# Side-chain replacements in a minibinder against an Imm8 family immunity protein

The target was an Imm8 family immunity protein from Streptosporangiaceae, or possibly one domain of it. Its binding site comprised a set of strands bearing both hydrophobic and polar side chains, bordered by loops rich in aspartate and glutamate.

Target sequence: MRAEVKGFHSPDLAWGMEIPSGDCFGIVLQIFIGPIGGDGEESFDVLICTPDYLQKQVRESGIVDGRHHLIIDTFDHQKIEYYIQKRVASIESETWDRLAEKLGRIGLWEYEDYED

Starting binder sequence: RRRRNRRERRRIRRAFLAVMDEFLRRRRIRFPPGVSRFIYRRVFEAFLERYAGVRFRSLKRLKRAVLRFIRRYFRR

Modelled complex:
Amino acid sequence: MRAEVKGFHSPDLAWGMEIPSGDCFGIVLQIFIGPIGGDGEESFDVLICTPDYLQKQVRESGIVDGRHHLIIDTFDHQKIEYYIQKRVASIESETWDRLAEKLGRIGLWEYEDYED
Amino acid sequence: RRRRNRRERRRIRRAFLAVMDEFLRRRRIRFPPGVSRFIYRRVFEAFLERYAGVRFRSLKRLKRAVLRFIRRYFRR
Repeated sequence: MRAEVKGFHSPDLAWGMEIPSGDCFGIVLQIFIGPIGGDGEESFDVLICTPDYLQKQVRESGIVDGRHHLIIDTFDHQKIEYYIQKRVASIESETWDRLAEKLGRIGLWEYEDYED
Repeated sequence: RRRRNRRERRRIRRAFLAVMDEFLRRRRIRFPPGVSRFIYRRVFEAFLERYAGVRFRSLKRLKRAVLRFIRRYFRR
């Protein structure tokens, strides 16, 4: 089973229309991913940030785990989307749940800690 | 349980995000990124709980219910 990106959303800016100002920013990107050719999708979230923003996080908290961060130099919707789509396309598994667990390496899966 | 309704949950999520984005934009409400994700999730989960078992016959009715809920949530 393989996955594909179904869409993007950000609570922090209008994705596809806005660009963050300055050289020090962090925004959450929600990546909707589902089975190729299927109707379903689930959310996998990343923090897109610049090195300066990451440095601020480290200075404030002392340690940043770094999981689910995309650290960029120049903000470019198409480059970010292409990178994510390539990462998603490189993953295979037998079932959706196992595939979503692997996709959790890319972004925070909405069901990562859900009870069965 | 929650996973068994994935298709319905996805439809509601897309409507919720559209309404929430517009609501916050019109009021010029902004949160820090860590806070923004938390708030969106909390309001969305609260909506799902309040309307558990309710089926929305149209996208328009769903969006109207979402907007009414969000207005109440942020008034208190």

All structures and binding effects described here were predicted by computation; none was measured in the laboratory.

The 76-residue, arginine-rich binder met the target mainly through two helices. Along helix 1, R6, R7, R9, R13 and R14 formed salt bridges with target carboxylates, while L17 lay against target H9 and F32. Helix 2 placed S36, R37 and Y40 over a patch that included target P11, V28 and D45. Each round modified the best design up to that point, called the parent, and was compared with it.

## Round 1: F31T

The replacement F31T decreased predicted affinity. Binder F31, in the loop before helix 2, had only grazed target D12, and threonine made no persistent contact. Farther away, binder R6 lost its salt bridge to target D97, while binder R3 gained one to target E42. The local contacts hardly explain the decrease, though the phenyl ring may have helped support the binder's own fold. The starting design remained the parent.

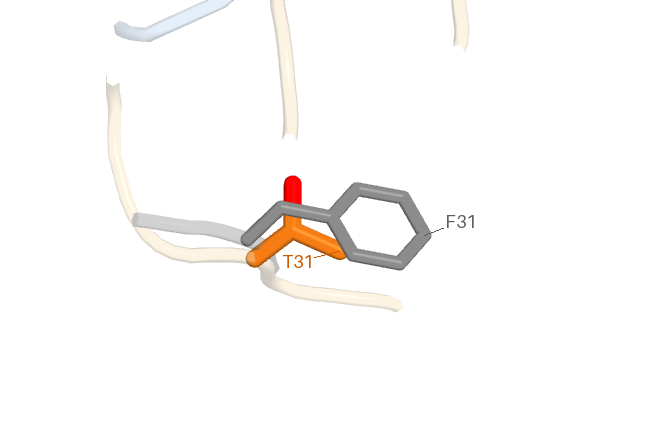
Binder F31T, with no target residue near enough to draw; close-ups show the old side chain in gray, the new one in orange and target residues in blue. The close-ups each come from a single predicted structure, whose polar contacts are dashed; some don't hold up in repeat predictions, and the text doesn't count them.

## Round 2: R41E

With R41E, in helix 2, predicted affinity increased. The arginine had made only marginal contact with target E110, and the glutamate found no steady partner. Some contacts even disappeared, including the salt bridge from binder R7 to target D39, so the interface offered no direct explanation. One possibility is that an acidic residue eased repulsion within this very basic binder. R41E was carried forward.

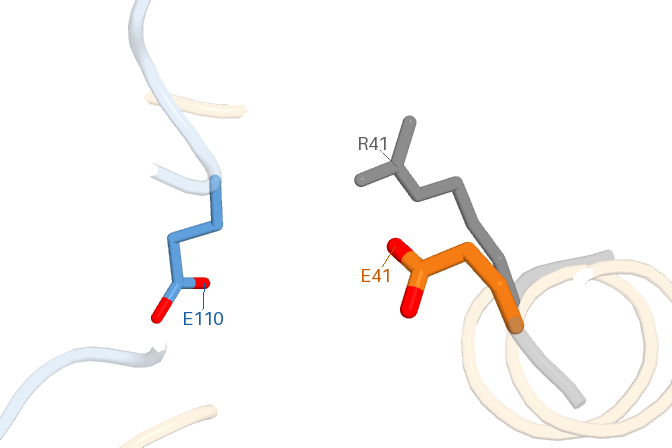
Binder R41E beside target E110.

## Round 3: R2P/L17Y

Predicted affinity decreased sharply with R2P/L17Y, and the variant could not be placed reliably on the target. In the parent, R2 of the N-terminal loop brushed target Y114, while L17 of helix 1 rested on target H9 and F32. Proline restricts the backbone and tyrosine needs more room than leucine, but this pair alone could not show which mattered. Neither was kept.

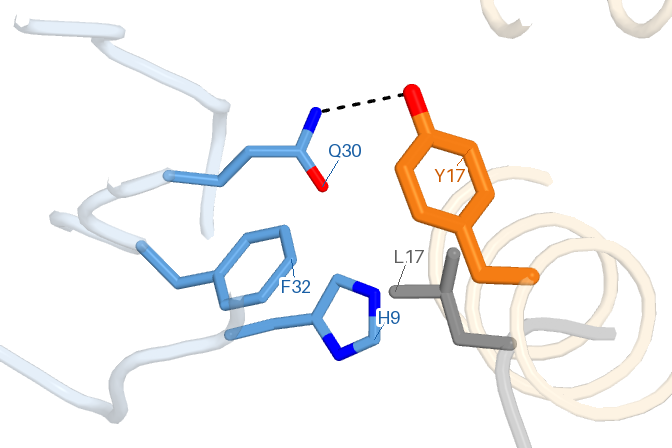
Binder L17Y with target H9, Q30 and F32.

## Round 4: R7P/L17Y

R7P/L17Y brought a large decrease in predicted affinity and was set aside. Binder position 7 had no stable target contact before or after, although proline could disturb helix 1. Y17 preserved the packing against target H9 and F32 and added a hydrogen bond to target Q30, while binder R3 lost its salt bridge to target D116. The extra hydrogen bond was therefore a poor guide to how the whole variant fared.

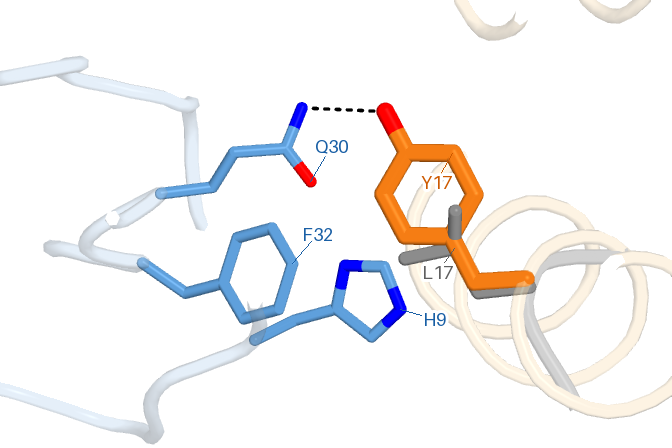
The L17Y replacement among target H9, Q30 and F32.

## Round 5: L17Y

On its own, L17Y greatly decreased predicted affinity, leaving no dependable binding geometry. Tyrosine was thus enough to cause a large loss without either proline. The likely reading is that compact, nonpolar leucine fitted against the rings of target H9 and F32, whereas a longer, rigid phenol was hard to accommodate there. The parent kept L17.

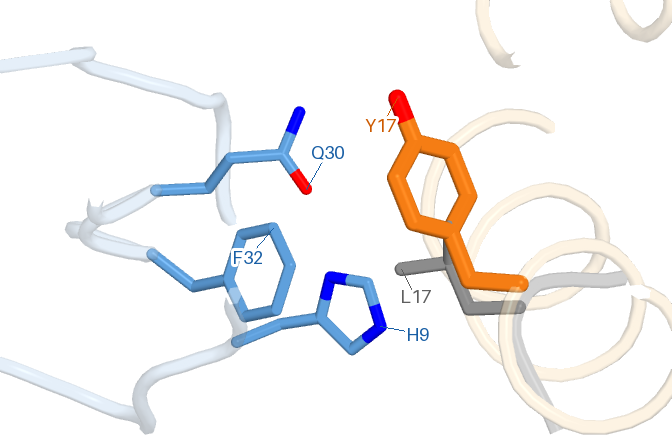
L17Y overlaid on the parent's pose, with target H9, Q30 and F32.

## Round 6: R6M/R13N

The helix 1 pair R6M/R13N decreased predicted affinity steeply and was not retained. Binder R6 had formed salt bridges with target E42 and D97 and leaned on target Y111; methionine kept only the contact with that ring. Binder R13 had lain across target F32 and paired with target E110, and the shorter asparagine did neither.

The binder also shifted, its R10 exchanging target E42 for E110. Removing positive charges from such an acidic surface plausibly caused the loss, though the share of each replacement was unresolved.

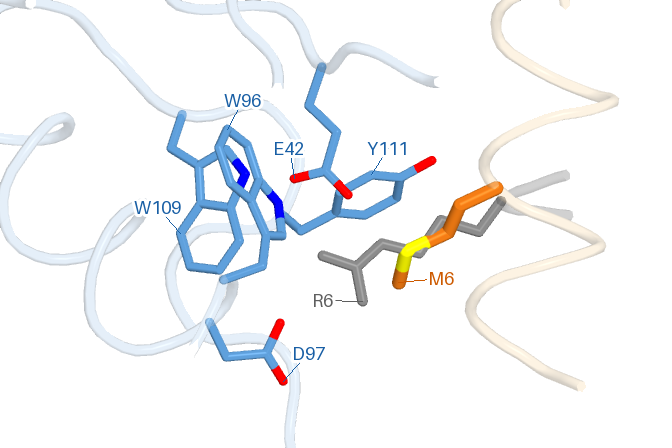
Binder R6M with target E42, W96, D97, W109 and Y111.

## Round 7: R9F/S36I

For R9F/S36I, predicted affinity decreased greatly, and no trustworthy complex emerged. In helix 1 of the parent, R9 paired with target E110 and both packed against and hydrogen-bonded to target Y111. In helix 2, S36 sat on target P11 and hydrogen-bonded to target D12. Neither hydrophobic side chain could reproduce those polar interactions, so either might have been responsible. Both were dropped.

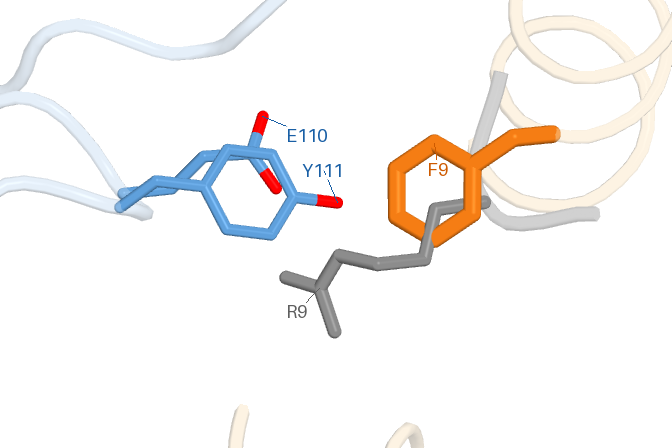
R9F superimposed on the parent's pose, beside target E110 and Y111.

## Round 8: R2Y/R6H

A large decrease in predicted affinity followed R2Y/R6H, and the parent stood. Binder Y2 only skimmed target Y111 and Y114, remaining as peripheral as the arginine had been. Binder H6 just reached target E42, giving up the salt bridges to target E42 and D97 and the packing on target Y111. Histidine is shorter than arginine and mostly neutral, which made R6H the likelier cause, although it was not tested alone.

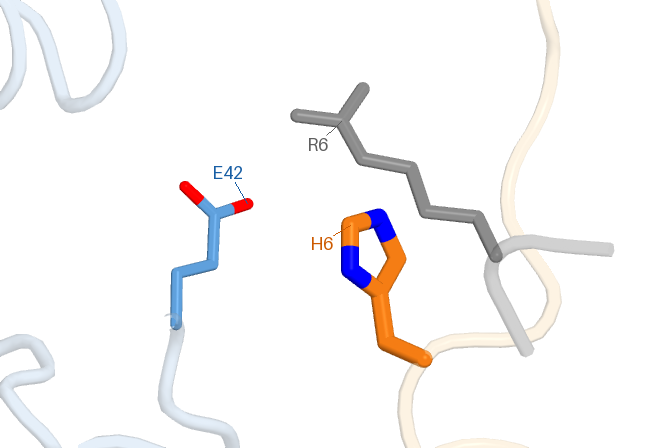
R6H near target E42, with the parent binder laid onto the variant's pose.

## Round 9: R76Q

R76Q left predicted affinity essentially unchanged. Neither side chain engaged the target from the binder's C-terminus, which suggests that this particular charge contributed little. The replacement was not adopted.

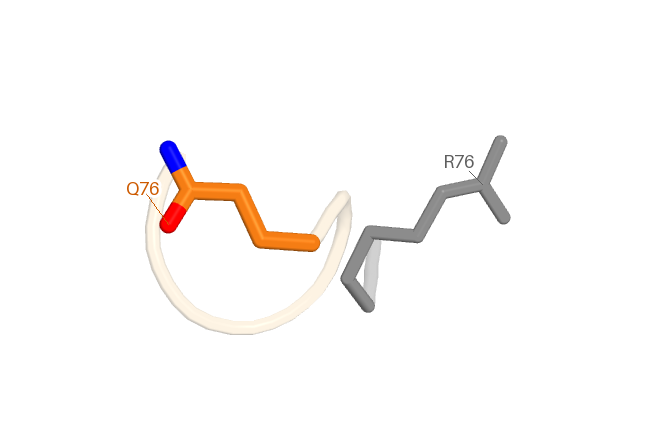
Binder R76Q, with no target residue close enough to be shown.

## Round 10: R10K/R37Y

Predicted affinity increased with R10K/R37Y. In helix 1, R10 had formed a salt bridge with target E42; lysine instead hydrogen-bonded to the backbone of target D39 and lay against target E41. In helix 2, R37 had packed against target V28 and D45 and paired with the latter's charge. Tyrosine kept that packing, extended it to target P11 and Q30, and hydrogen-bonded to target D45. A ring tipped with a hydroxyl seems well suited to this partly nonpolar, partly acidic patch.

Binder E41 now hydrogen-bonded to target Q30, though it sat close to the like charge of target D45. Hydrogen bonds from binder R9 to target Y111 and from binder S36 to target D12 were lost. The gain could not be assigned to either replacement, and both joined R41E in the new parent.

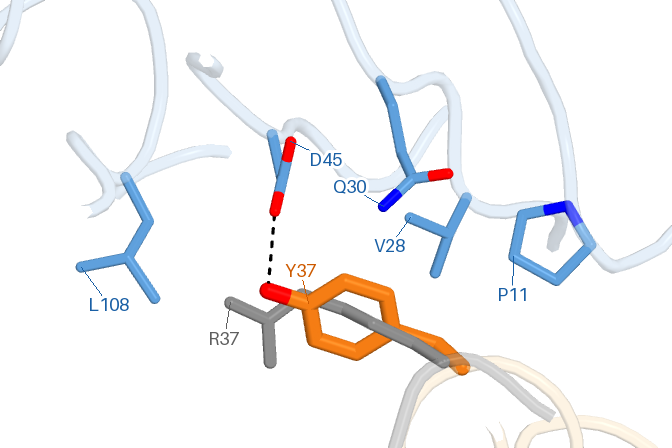
Binder R37Y with target P11, V28, Q30, D45 and L108.

## Round 11: Y37A/R72E

Y37A/R72E strongly decreased predicted affinity and was discarded. Alanine touched only target V28, surrendering the tyrosine's contacts with target P11, Q30 and D45, and binder E41 lost its hydrogen bond to target Q30. Position 72, in binder helix 3, had no lasting target contact in either form. Loss of the ring was the more evident explanation, but an indirect effect of the charge reversal could not be excluded.

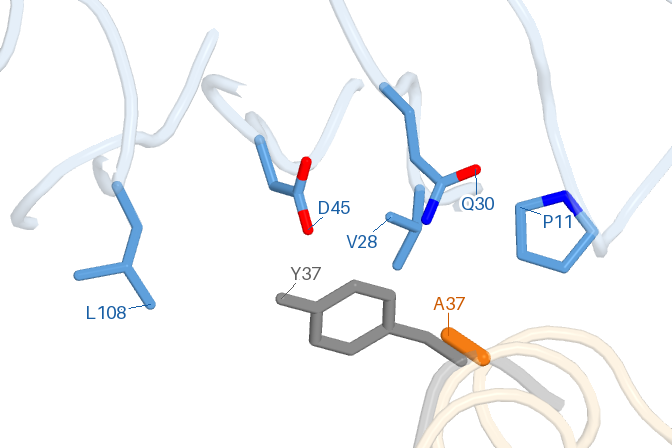
Binder Y37A facing target P11, V28, Q30, D45 and L108.

## Round 12: L17Y/Y37A

With L17Y/Y37A, predicted affinity decreased sharply and the binder's placement became uncertain. The pair enlarged the side chain facing target H9 and F32 while truncating the one that covered target P11, V28, Q30 and D45. Since L17Y had been damaging alone, this said little more about alanine. The parent was unchanged.

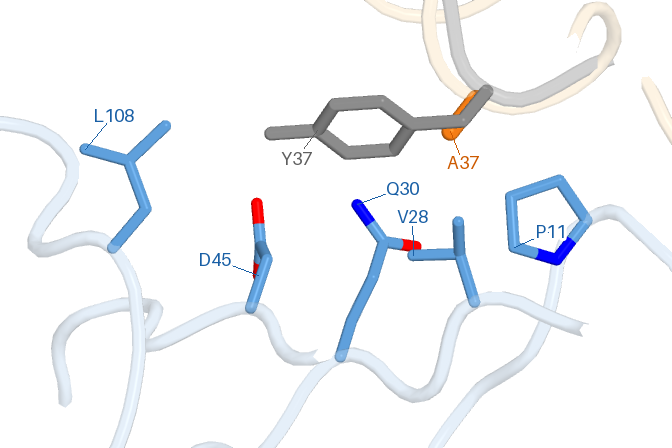
Y37A laid onto the parent's pose, with target P11, V28, Q30, D45 and L108.

## Round 13: L17Y/F38R

The combination L17Y/F38R produced a large decrease in predicted affinity and was not kept. Binder Y17 contacted target Q30, with a hydrogen bond, in place of leucine's packing on target H9 and F32. The binder moved, and its R9 lost hold of target E110 and Y111. Position 38 in helix 2 had no regular target partner before or after, so any effect of that arginine was probably indirect.

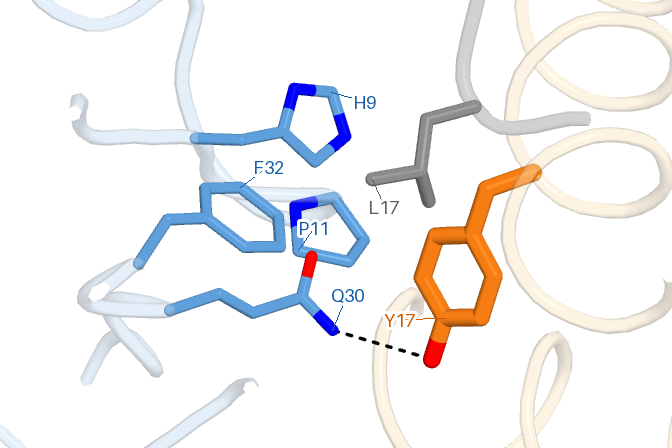
Binder L17Y with target H9, P11, Q30 and F32.

## Round 14: L17Y/R55V

Predicted affinity decreased greatly for L17Y/R55V, whose modelled complex was too uncertain to interpret. Binder R55 lay in a loop with no steady target contact. Disruption of the leucine's packing on target H9 and F32 could account for the result, leaving the valine's effect unknown. Neither replacement went forward.

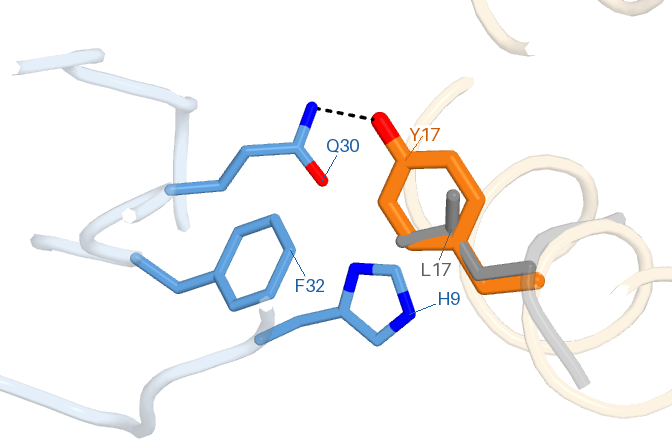
The binder's L17Y alongside target H9, Q30 and F32.

## Round 15: L17Y/R72E

L17Y/R72E decreased predicted affinity by a wide margin, with no well-defined pose, and the parent stayed. Binder R72 had not engaged the target, unlike L17 on target H9 and F32. Here, as with Y37A, R72E accompanied a change at the interface, so its own effect could not be read.

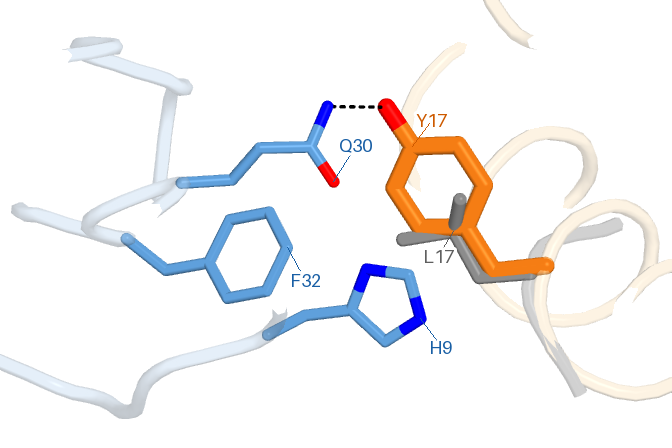
Target H9, Q30 and F32 around binder L17Y.

## Round 16: R6E

The single replacement R6E caused a steep decrease in predicted affinity, and no reliable arrangement of the complex was found. In the parent's geometry, glutamate would put a negative charge near target E42 and D97, where arginine had made salt bridges. Attraction presumably became repulsion. This isolated position 6 as sensitive, and R6 was retained.

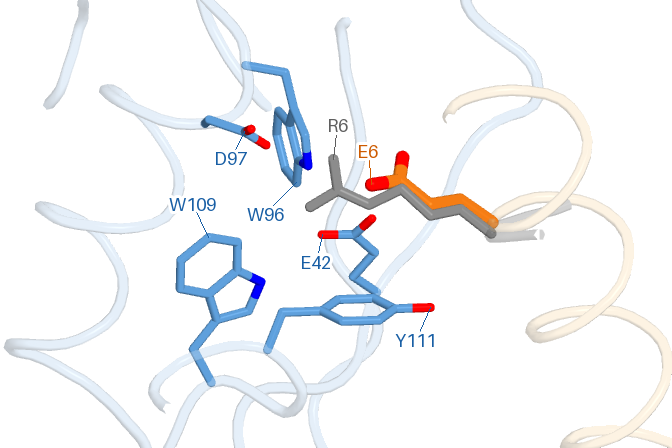
R6E overlaid on the parent's pose, with target E42, W96, D97, W109 and Y111.

## Round 17: R6Y/Y37W

After R6Y/Y37W, predicted affinity decreased strongly, and the pair was rejected. Binder Y6 rested against target E42 but lacked the arginine's salt bridges and its contact with target Y111. Binder W37 kept the packing on target P11, V28 and D45 and the hydrogen bond to D45, trading target Q30 for L108. Because tryptophan preserved so much, the lost charge at position 6 was the stronger suspect; Y37W alone remained untested.

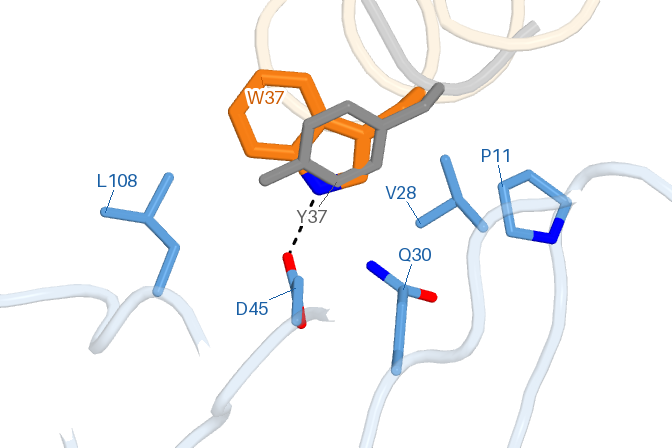
Binder Y37W with target P11, V28, Q30, D45 and L108.

## Round 18: L17Y

Made alone in the parent carrying K10 and Y37, L17Y decreased predicted affinity sharply and was not adopted. No credible pose remained to compare with leucine's packing on target H9 and F32. Tyrosine was thus poorly tolerated in both parents, consistent with a local problem of size or shape.

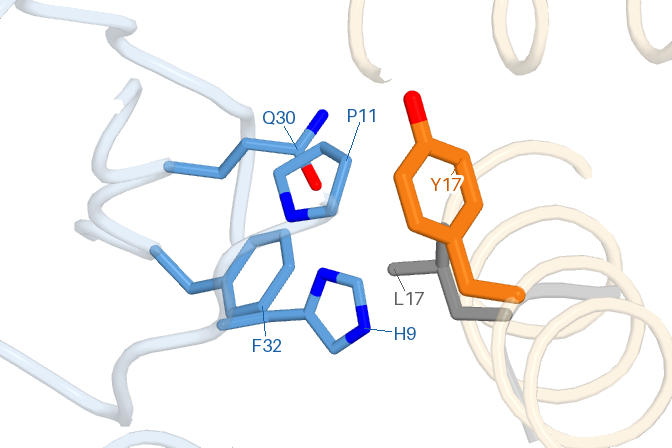
L17Y superimposed on the parent's pose, with target H9, P11, Q30 and F32.

## The resulting design: R10K/R37Y/R41E

The best design was the parent established in round 10. It had a confidently modelled interface and a large increase in predicted affinity over the start.

Final binder sequence: RRRRNRRERKRIRRAFLAVMDEFLRRRRIRFPPGVSYFIYERVFEAFLERYAGVRFRSLKRLKRAVLRFIRRYFRR

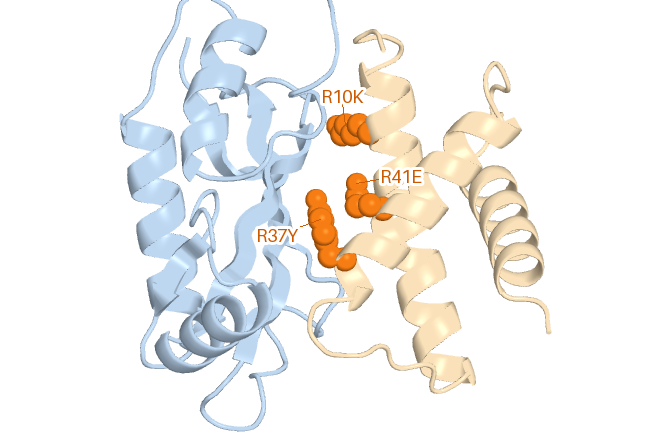
The whole final complex, with the target in pale blue, the binder in pale orange and the R10K, R37Y and R41E side chains as orange spheres.

## What this target wants from a binder

The predictions favored long, positive side chains facing the target's acidic residues. The evidence was strongest for binder R6, which bridged target E42 and D97 and lay against target Y111. Binder R9 and R13 paired with target E110, although each was replaced only alongside another residue. Binder R3, R7 and R14 extended this network to target D116, D39 and E41, respectively, and binder K10 reached the backbone of target D39.

Over the strands, the models preferred a compact hydrophobic leucine at binder position 17, against target H9 and F32, with the untested binder D21 and Y40 also contacting H9. At binder position 37 they favored tyrosine, introduced together with K10, covering target P11, V28 and Q30 and hydrogen-bonding to target D45. Glutamate was preferred to arginine at binder position 41, for reasons the contacts left unclear.

The predictions argued most directly against tyrosine at binder position 17 and glutamate at 6, and less strongly against threonine at 31. Paired replacements also cautioned against uncharged residues at 6, 9 and 13, isoleucine at 36 and alanine at 37.